# Substitutions in a minibinder against an RCK C-terminal domain-containing protein

The target was an RCK C-terminal domain-containing protein from Lysinibacillus.

Target sequence: MQDLEIVEASKGSGVIIKSYEMAARFVRQFQDVQSVHELQNELLISIQKQQQELLHLQEKTKQLISRTEHFRSVNPFIPYQIEMTADSPCIHHTLQELNFWQNTSSTIVGIRRGNELLLSPGPYASIEEGDIIYFIGNDESLGRVQSFLYPN

Starting binder: NSLKEMFLLAIVAFAPLLAKENEEEAEMLKEMAKEAQNDEELAEELVEAVFEALDESEDEDELFKNMSRKLRRVMRRYRRRRRRRRR

Co-folded model of the target and the binder:
Amino acid sequence: MQDLEIVEASKGSGVIIKSYEMAARFVRQFQDVQSVHELQNELLISIQKQQQELLHLQEKTKQLISRTEHFRSVNPFIPYQIEMTADSPCIHHTLQELNFWQNTSSTIVGIRRGNELLLSPGPYASIEEGDIIYFIGNDESLGRVQSFLYPN
Amino acid sequence: NSLKEMFLLAIVAFAPLLAKENEEEAEMLKEMAKEAQNDEELAEELVEAVFEALDESEDEDELFKNMSRKLRRVMRRYRRRRRRRRR
């Protein structure tokens, strides 16, 4: 059935008005379908763009991991670290009072306290709960330091 | 645990090895690492030197040589900056 209401204008004013209404409805429906297709295309493009961004982030993450592993594998100067908790009897004592080097054969290179890092601390620096102790030594240093700081 | 602080810790850990060749340079390197915590230009120079040494090195012997060379270059620039500020 063609759009007979539009084409049959000869059947009087009532038929002409009905034909115009049907043609207008058809045009609106076509425009609505076109708008949905345009929205679908925009959503697909947006999804593809986000997928590209995710792949880029994954690639950056792999590069960061690879550089970190390379850094660890070729850099013997990365210090060991250990976190201080209330379980340690060493809390509130200075490095000198503990005789840290003599008891562990390890050299402390830094102490992190909150947001601050104390590089190359002296003998009067104390160890406090929540500190991260950075130290260097030989292959046995981590075990010796763990046993010294947490004897139980 | 920022990346900057990890590099500064590594520099302090490197200083005893440099002290075997030159104790004065080792002490200056530790001083520079401490200053770099509040001097972003110095921190960037030190971090870049360590990155370049790592990228150019395939083993520990090369890493020591490249670290020593790169960090000494930063030390020379640091000494020149201190002299100019004093004048």

All structures, and every gain or loss in binding, were computed rather than measured.

## Helix 1 and the target's strands and loops

The first variant changed binder leucine 9 to methionine, leucine 17 to aspartate, glutamate 60 to glutamine and leucine 63 to glutamate. Leu9 had rested on a hydrophobic patch of target strand residues: Val109, Leu117, Leu119 and Tyr134. Leu17 and Leu63 had touched target Phe77. The variant ranked worse than the start. The binder shifted, and although Met9 kept the patch, both new carboxylates left Phe77, probably because charge suited that ring poorly.

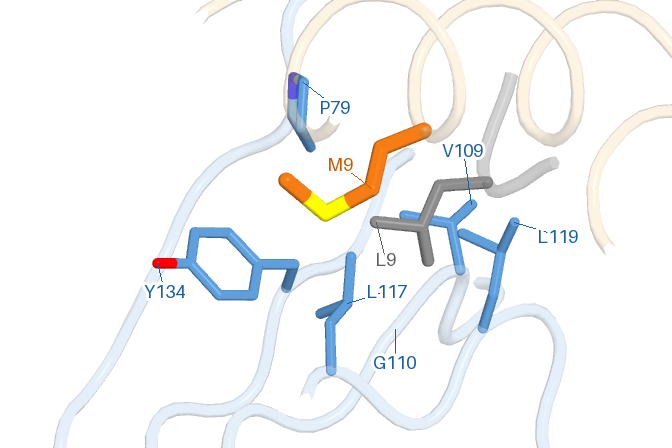
Leucine 9 to methionine near target Val109, Leu117, Leu119 and Tyr134, with the old side chain gray, the new orange and the target blue. Throughout, dashed lines are the polar contacts of just the one model drawn; only those that persist from model to model count as bonds in the text.

Next came leucine 9 to aspartate, alanine 10 to leucine, phenylalanine 51 to tyrosine and leucine 54 to valine. The originals had met the target's strand patch, Phe77 (faintly), Arg67 and Phe71, respectively. This scored far below the start. The binder could not be placed reliably; burying a charge at position 9 was a plausible cause.

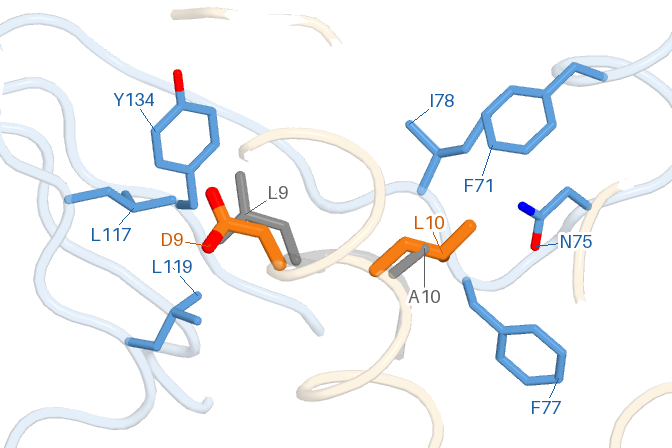
Leucine 9 to aspartate and alanine 10 to leucine, overlaid on the earlier pose near target Phe77 and Tyr134.

Leucine 9 to isoleucine, on the strand patch, was combined with alanine 13 to phenylalanine, leucine 17 to tyrosine and lysine 30 to leucine. Ala13 had sat against target Phe77 and Ile136. The set was predicted to diminish binding greatly. No dependable pose emerged, perhaps because position 13 lacked room for a ring.

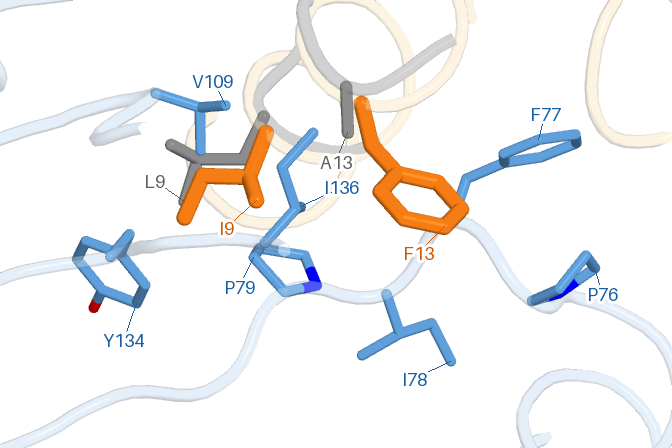
Leucine 9 to isoleucine and alanine 13 to phenylalanine, overlaid on the earlier pose near target Phe77, Tyr134 and Ile136.

Another variant changed proline 16 to threonine, leucine 17 to valine and phenylalanine 51 to valine. Pro16 had lacked a lasting partner, while the others touched target Phe77 and Arg67. It ranked better and became the current lead. Thr16 reached target Thr107 and Ile136, Val17 kept Phe77, and Val51 only grazed Arg67. Removing a helical proline may also have steadied helix 1.

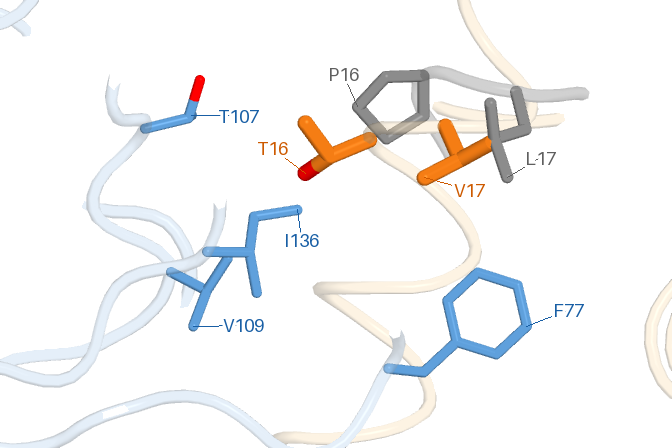
Proline 16 to threonine and leucine 17 to valine beside target Phe77, Thr107 and Ile136.

Onto that lead went glutamate 5 to alanine, leucine 9 to alanine, lysine 30 to arginine and leucine 63 to methionine. Glu5 had formed a salt bridge with target Arg112, near Leu9's patch. The variant came out far behind in the prediction. The bridge vanished and Ala9 retained only target Tyr134, suggesting that alanine was too small to replace either residue.

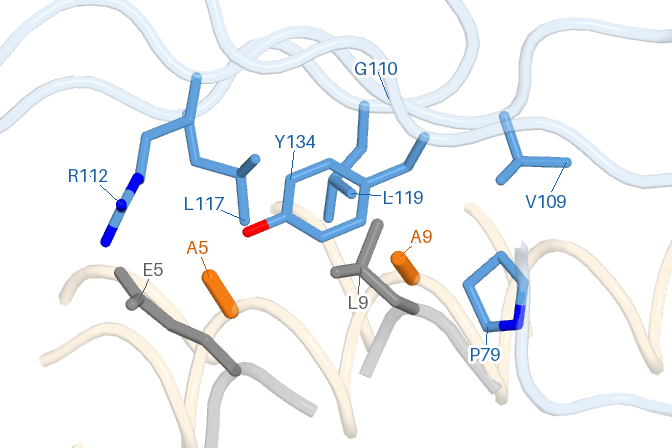
Leucine 9 to alanine and glutamate 5 to alanine near target Arg112, Leu117 and Tyr134.

Glutamate 5 to aspartate was tried with alanine 10 to asparagine, glutamate 48 to aspartate and aspartate 55 to glutamate. Glu5 and Asp55 had paired with target Arg112 and Arg67, and Ala10 had touched target Phe71. Scoring above the current lead, this variant replaced it. Both salt bridges survived, and Asn10 hydrogen-bonded to target Asn75, a possible contributor that was not tested alone.

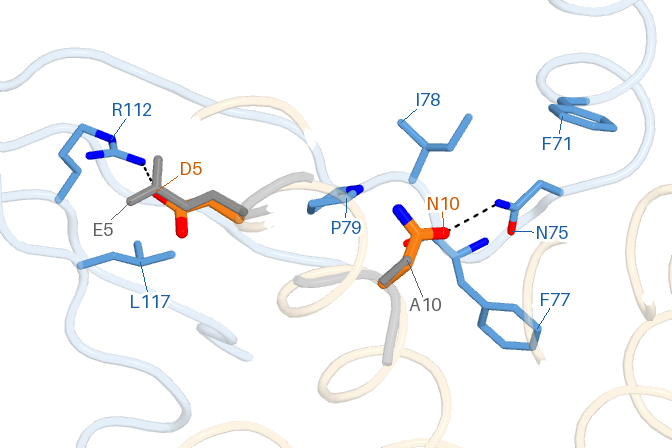
Glutamate 5 to aspartate and alanine 10 to asparagine near target Phe71, Asn75 and Arg112.

## The rim and the hydrophobic center

The next substitutions were leucine 8 to alanine, aspartate 59 to serine, glutamate 60 to arginine and phenylalanine 64 to leucine. Leu8 had leaned on target Leu119, and Glu60 on target Pro76. The variant ranked worse than the current lead. Its partners were largely unchanged, so the contacts did not explain the loss.

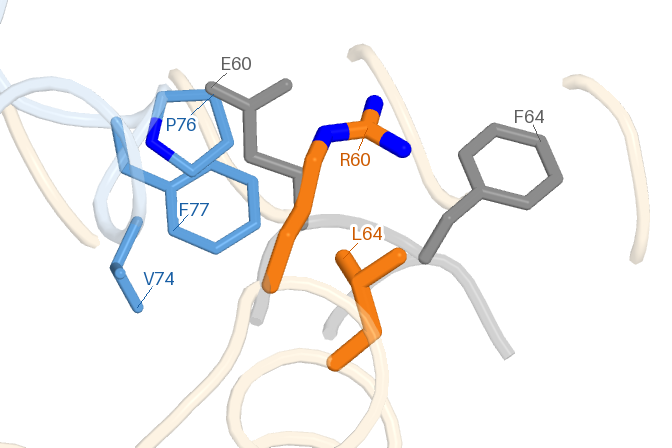
Glutamate 60 to arginine and phenylalanine 64 to leucine beside target Val74, Pro76 and Phe77.

Leucine 9 to phenylalanine and alanine 13 to arginine accompanied glutamate 55 to aspartate and glutamate 60 to aspartate. Leu9 and Ala13 had covered the target's strand patch, Phe77 and Ile136. This scored far below the current lead and gave no trustworthy pose. Two larger side chains probably crowded the center.

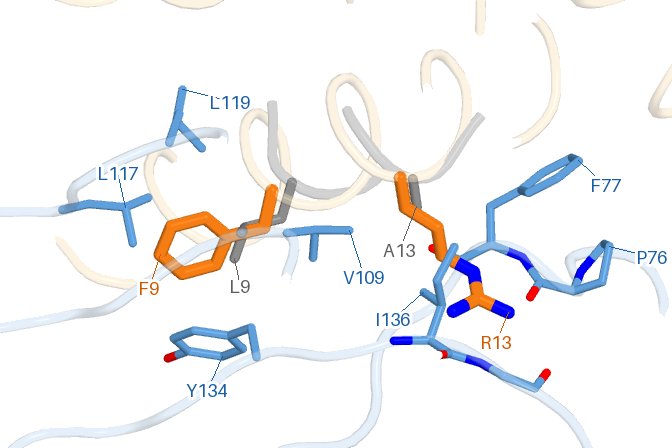
Leucine 9 to phenylalanine and alanine 13 to arginine, overlaid on the earlier pose near target Phe77, Tyr134 and Ile136.

Asparagine 10 to leucine came with valine 12 to phenylalanine, lysine 30 to arginine and leucine 54 to isoleucine. Asn10 had bonded to target Asn75, and Val12 had nestled against target Val109, Leu119 and Ser120. The variant ranked far worse, with its placement uncertain. Losing the polar group or enlarging position 12 could have been responsible.

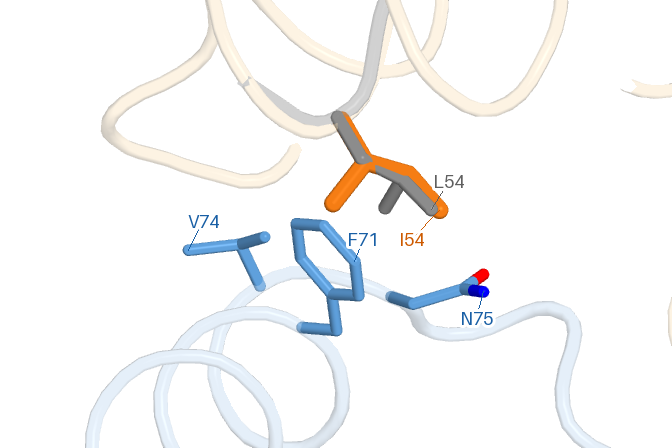
Leucine 54 to isoleucine, overlaid on the earlier pose near target Phe71, Val74 and Asn75.

A further variant carried leucine 8 to arginine, valine 12 to isoleucine, phenylalanine 14 to tyrosine and serine 57 to tyrosine. Leu8 and Val12 had shared target Leu119, Phe14 had met target Phe77, and Ser57 had made a backbone hydrogen bond with target His70. It came out behind. The substituted helix 1 residues kept their partners, but the binder moved, losing that bond and its Leu54 contacts, which may account for the drop.

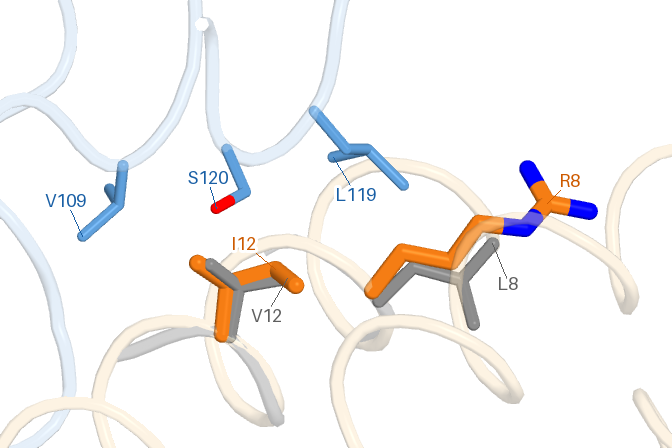
Valine 12 to isoleucine and leucine 8 to arginine near target Val109, Leu119 and Ser120, with the old binder superposed on the new pose.

## Around target Phe71 and Asn75

Leucine 54 to phenylalanine was joined by glutamate 55 to valine, glutamate 60 to arginine and phenylalanine 64 to leucine. In helix 3, Leu54 had touched target Phe71 and Asn75, and Glu55 had paired with target Arg67. The combination was predicted to diminish binding. In a shifted pose, Phe54 traded Phe71 for target Leu64, and Val55 held Arg67 through a backbone hydrogen bond. Added bulk and the missing salt bridge were both plausible costs.

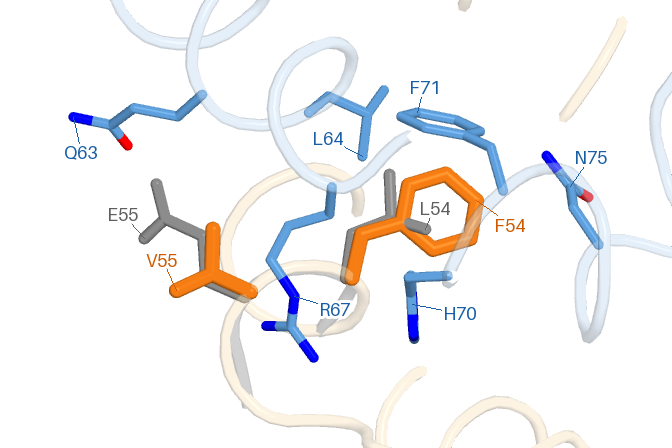
Leucine 54 to phenylalanine and glutamate 55 to valine near target Leu64, Arg67 and Asn75, with the old binder superposed on the new pose.

Methionine 6 to phenylalanine was tested with valine 47 to isoleucine, leucine 54 to isoleucine and leucine 63 to alanine. Met6 had only brushed target Tyr134; Leu54 had met target Phe71 and Asn75, and Leu63 target Asn75 and Phe77. The variant came out ahead and became the current lead. Phe6 lay against target Phe71 and Ile78, and Ile54 added a backbone hydrogen bond with target His70. These gains apparently outweighed the contacts surrendered by Ala63.

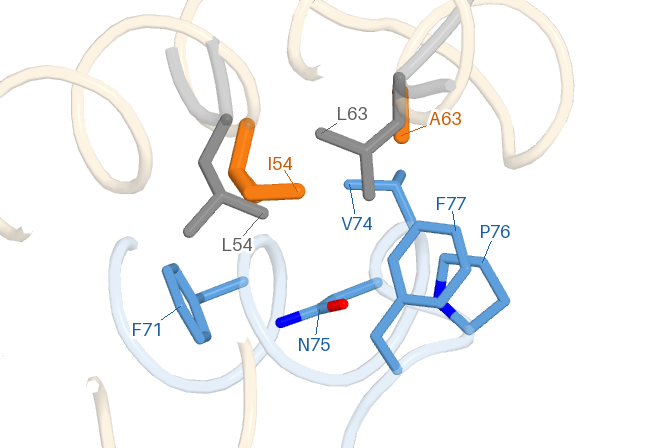
Leucine 54 to isoleucine and leucine 63 to alanine near target Phe71, Asn75 and Phe77.

Then came phenylalanine 6 to histidine, serine 57 to threonine and aspartate 59 to lysine. Phe6 had engaged target Phe71 and Ile78, while the two loop residues had bonded to target His70 and skimmed Val74, respectively. This ranked far worse. The binder shifted and none of the three kept a lasting contact; histidine was perhaps too polar for its site.

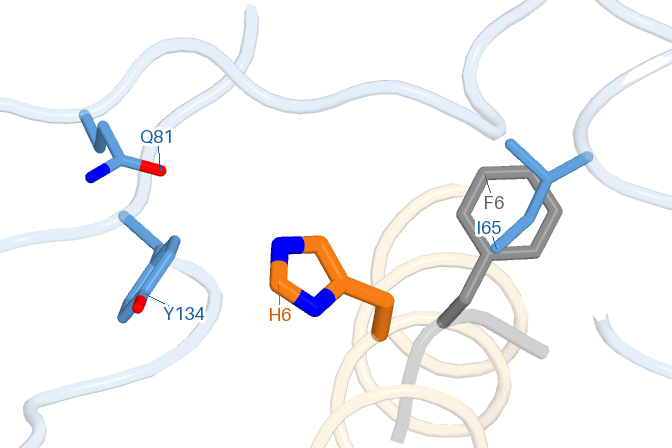
Phenylalanine 6 to histidine with target Ile65, Gln81 and Tyr134, the old binder superposed on the new pose.

## Target Arg112, Phe77 and the flanks

Aspartate 5 to tyrosine was combined with phenylalanine 14 to isoleucine and alanine 63 to glutamate. Asp5 had bridged to target Arg112, and Phe14 had rested on target Phe77. The variant scored far below the current lead. Tyr5 touched Arg112 and bonded to the backbone of target Asn115, which seemingly could not offset the lost charge pair and Ile14's scant hold on Phe77.

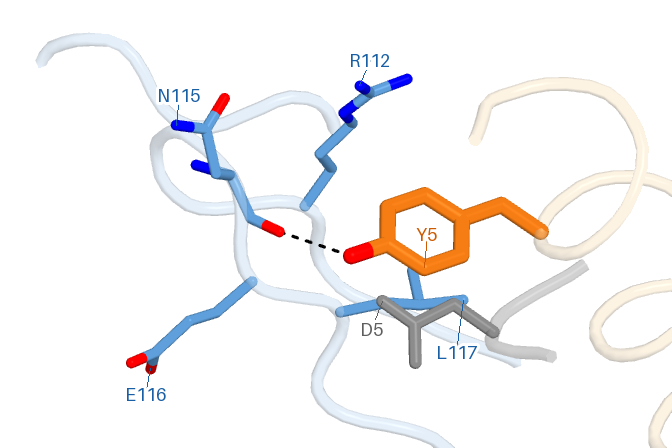
Aspartate 5 to tyrosine beside target Arg112, Asn115 and Leu117.

The following variant changed asparagine 10 to valine, alanine 13 to glycine and isoleucine 54 to phenylalanine. Their target partners had included Asn75, Ile136 and Phe71, respectively. It ranked worse. Val10 met target Phe77 instead of Asn75, Gly13 made only glancing contacts, and Phe54 lost target His70 and Phe71. Glycine may also have loosened the helix.

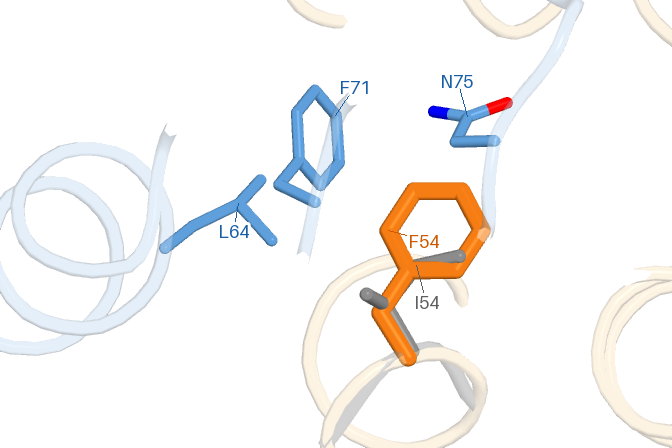
Isoleucine 54 to phenylalanine near target Leu64, Phe71 and Asn75, with the old binder superposed on the new pose.

Alanine 13 to serine went with phenylalanine 14 to glutamine, serine 57 to phenylalanine and phenylalanine 64 to methionine. Ser57 had bonded to target His70, and the other three had surrounded target Phe77. The set was predicted to diminish binding. The pose moved, Ser13 lost Phe77, and Phe57 bonded instead to target Arg67. More polar neighbors probably suited Phe77 less.

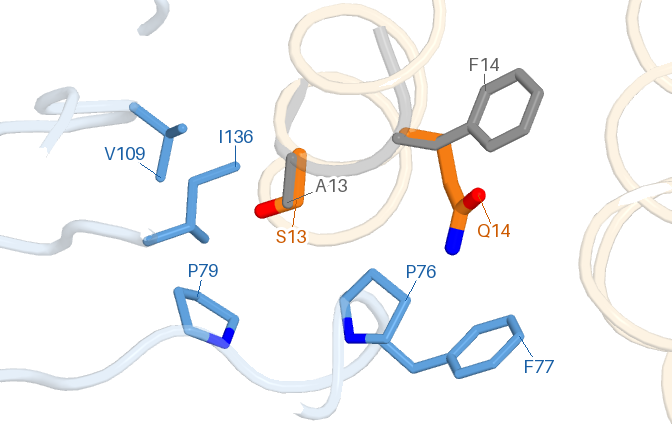
Alanine 13 to serine and phenylalanine 14 to glutamine near target Phe77 and Ile136, with the old binder superposed on the new pose.

Lysine 34 to glutamine was tried with glutamate 58 to glutamine and aspartate 59 to glutamate. Lys34, in helix 2, had touched target Leu119, and the loop pair had grazed target Val74. The variant scored about level with the current lead, which was retained. Gln34 hydrogen-bonded to the Leu119 backbone without evident benefit, suggesting tolerant flanks.

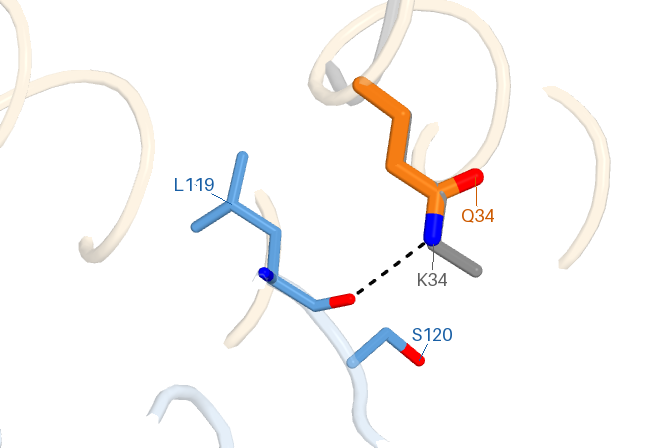
Lysine 34 to glutamine beside target Leu119 and Ser120.

Aspartate 5 to histidine accompanied asparagine 10 to serine, valine 50 to phenylalanine and phenylalanine 64 to tyrosine. Asp5 and Asn10 had supplied polar links to target Arg112 and Asn75. This came out behind in the prediction. Ser10 bonded to the backbone of target Phe77, and Phe50 reached target Phe71 and Asn75, but losing both original links likely cost more.

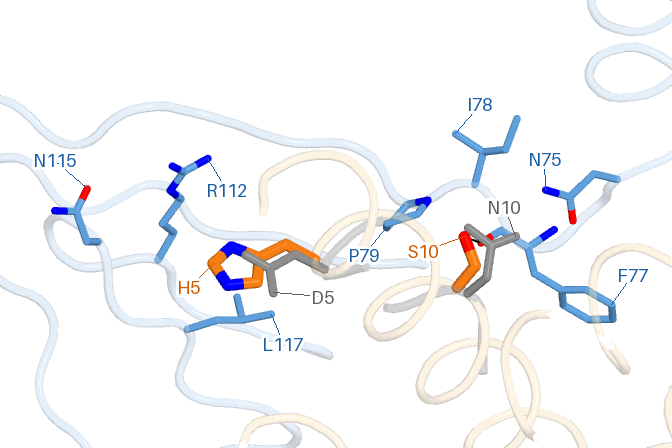
Asparagine 10 to serine and aspartate 5 to histidine near target Asn75, Phe77 and Arg112.

## The whole interface

The best design was the lead that introduced binder Phe6, Ile47, Ile54 and Ala63. It also carried Asp5, Asn10, Thr16, Val17, Asp48, Val51 and Glu55, and ranked far better than the start.

Final binder: NSLKDFFLLNIVAFATVLAKENEEEAEMLKEMAKEAQNDEELAEELIDAVVEAIEESEDEDEAFKNMSRKLRRVMRRYRRRRRRRRR

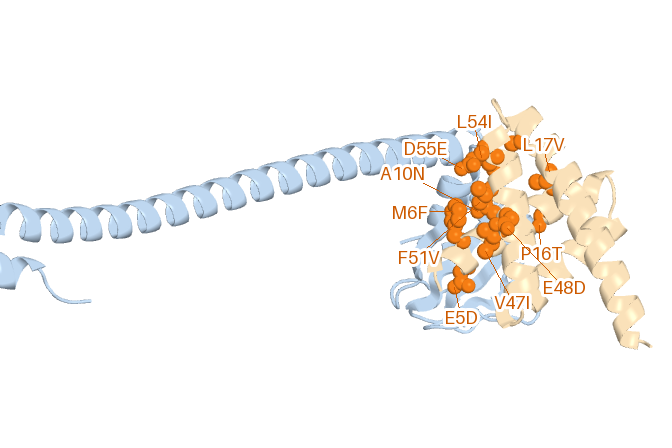
The final complex, with the target pale blue, the binder pale orange and side chains differing from the start as orange spheres.

Substitutions always came in groups, so preferences at single positions remain inferences. The predictions favored a largely hydrophobic face on binder helix 1: leucine at 9 and valine at 12 on the target's strands, a small alanine at 13, and phenylalanines at 6 and 14 against target Phe71 and Phe77. Threonine at 16 and a nonpolar residue at 17 extended that face, supported by leucine or isoleucine at 54 in helix 3.

Around this center, they favored acidic residues at binder positions 5 and 55 for target Arg112 and Arg67, and asparagine at 10 for target Asn75. They disfavored variants that replaced Leu9, added large side chains at 12, 13 or 54, removed either salt bridge, or swapped hydrophobic neighbors of target Phe77 at 14 and 17 for glutamine or aspartate.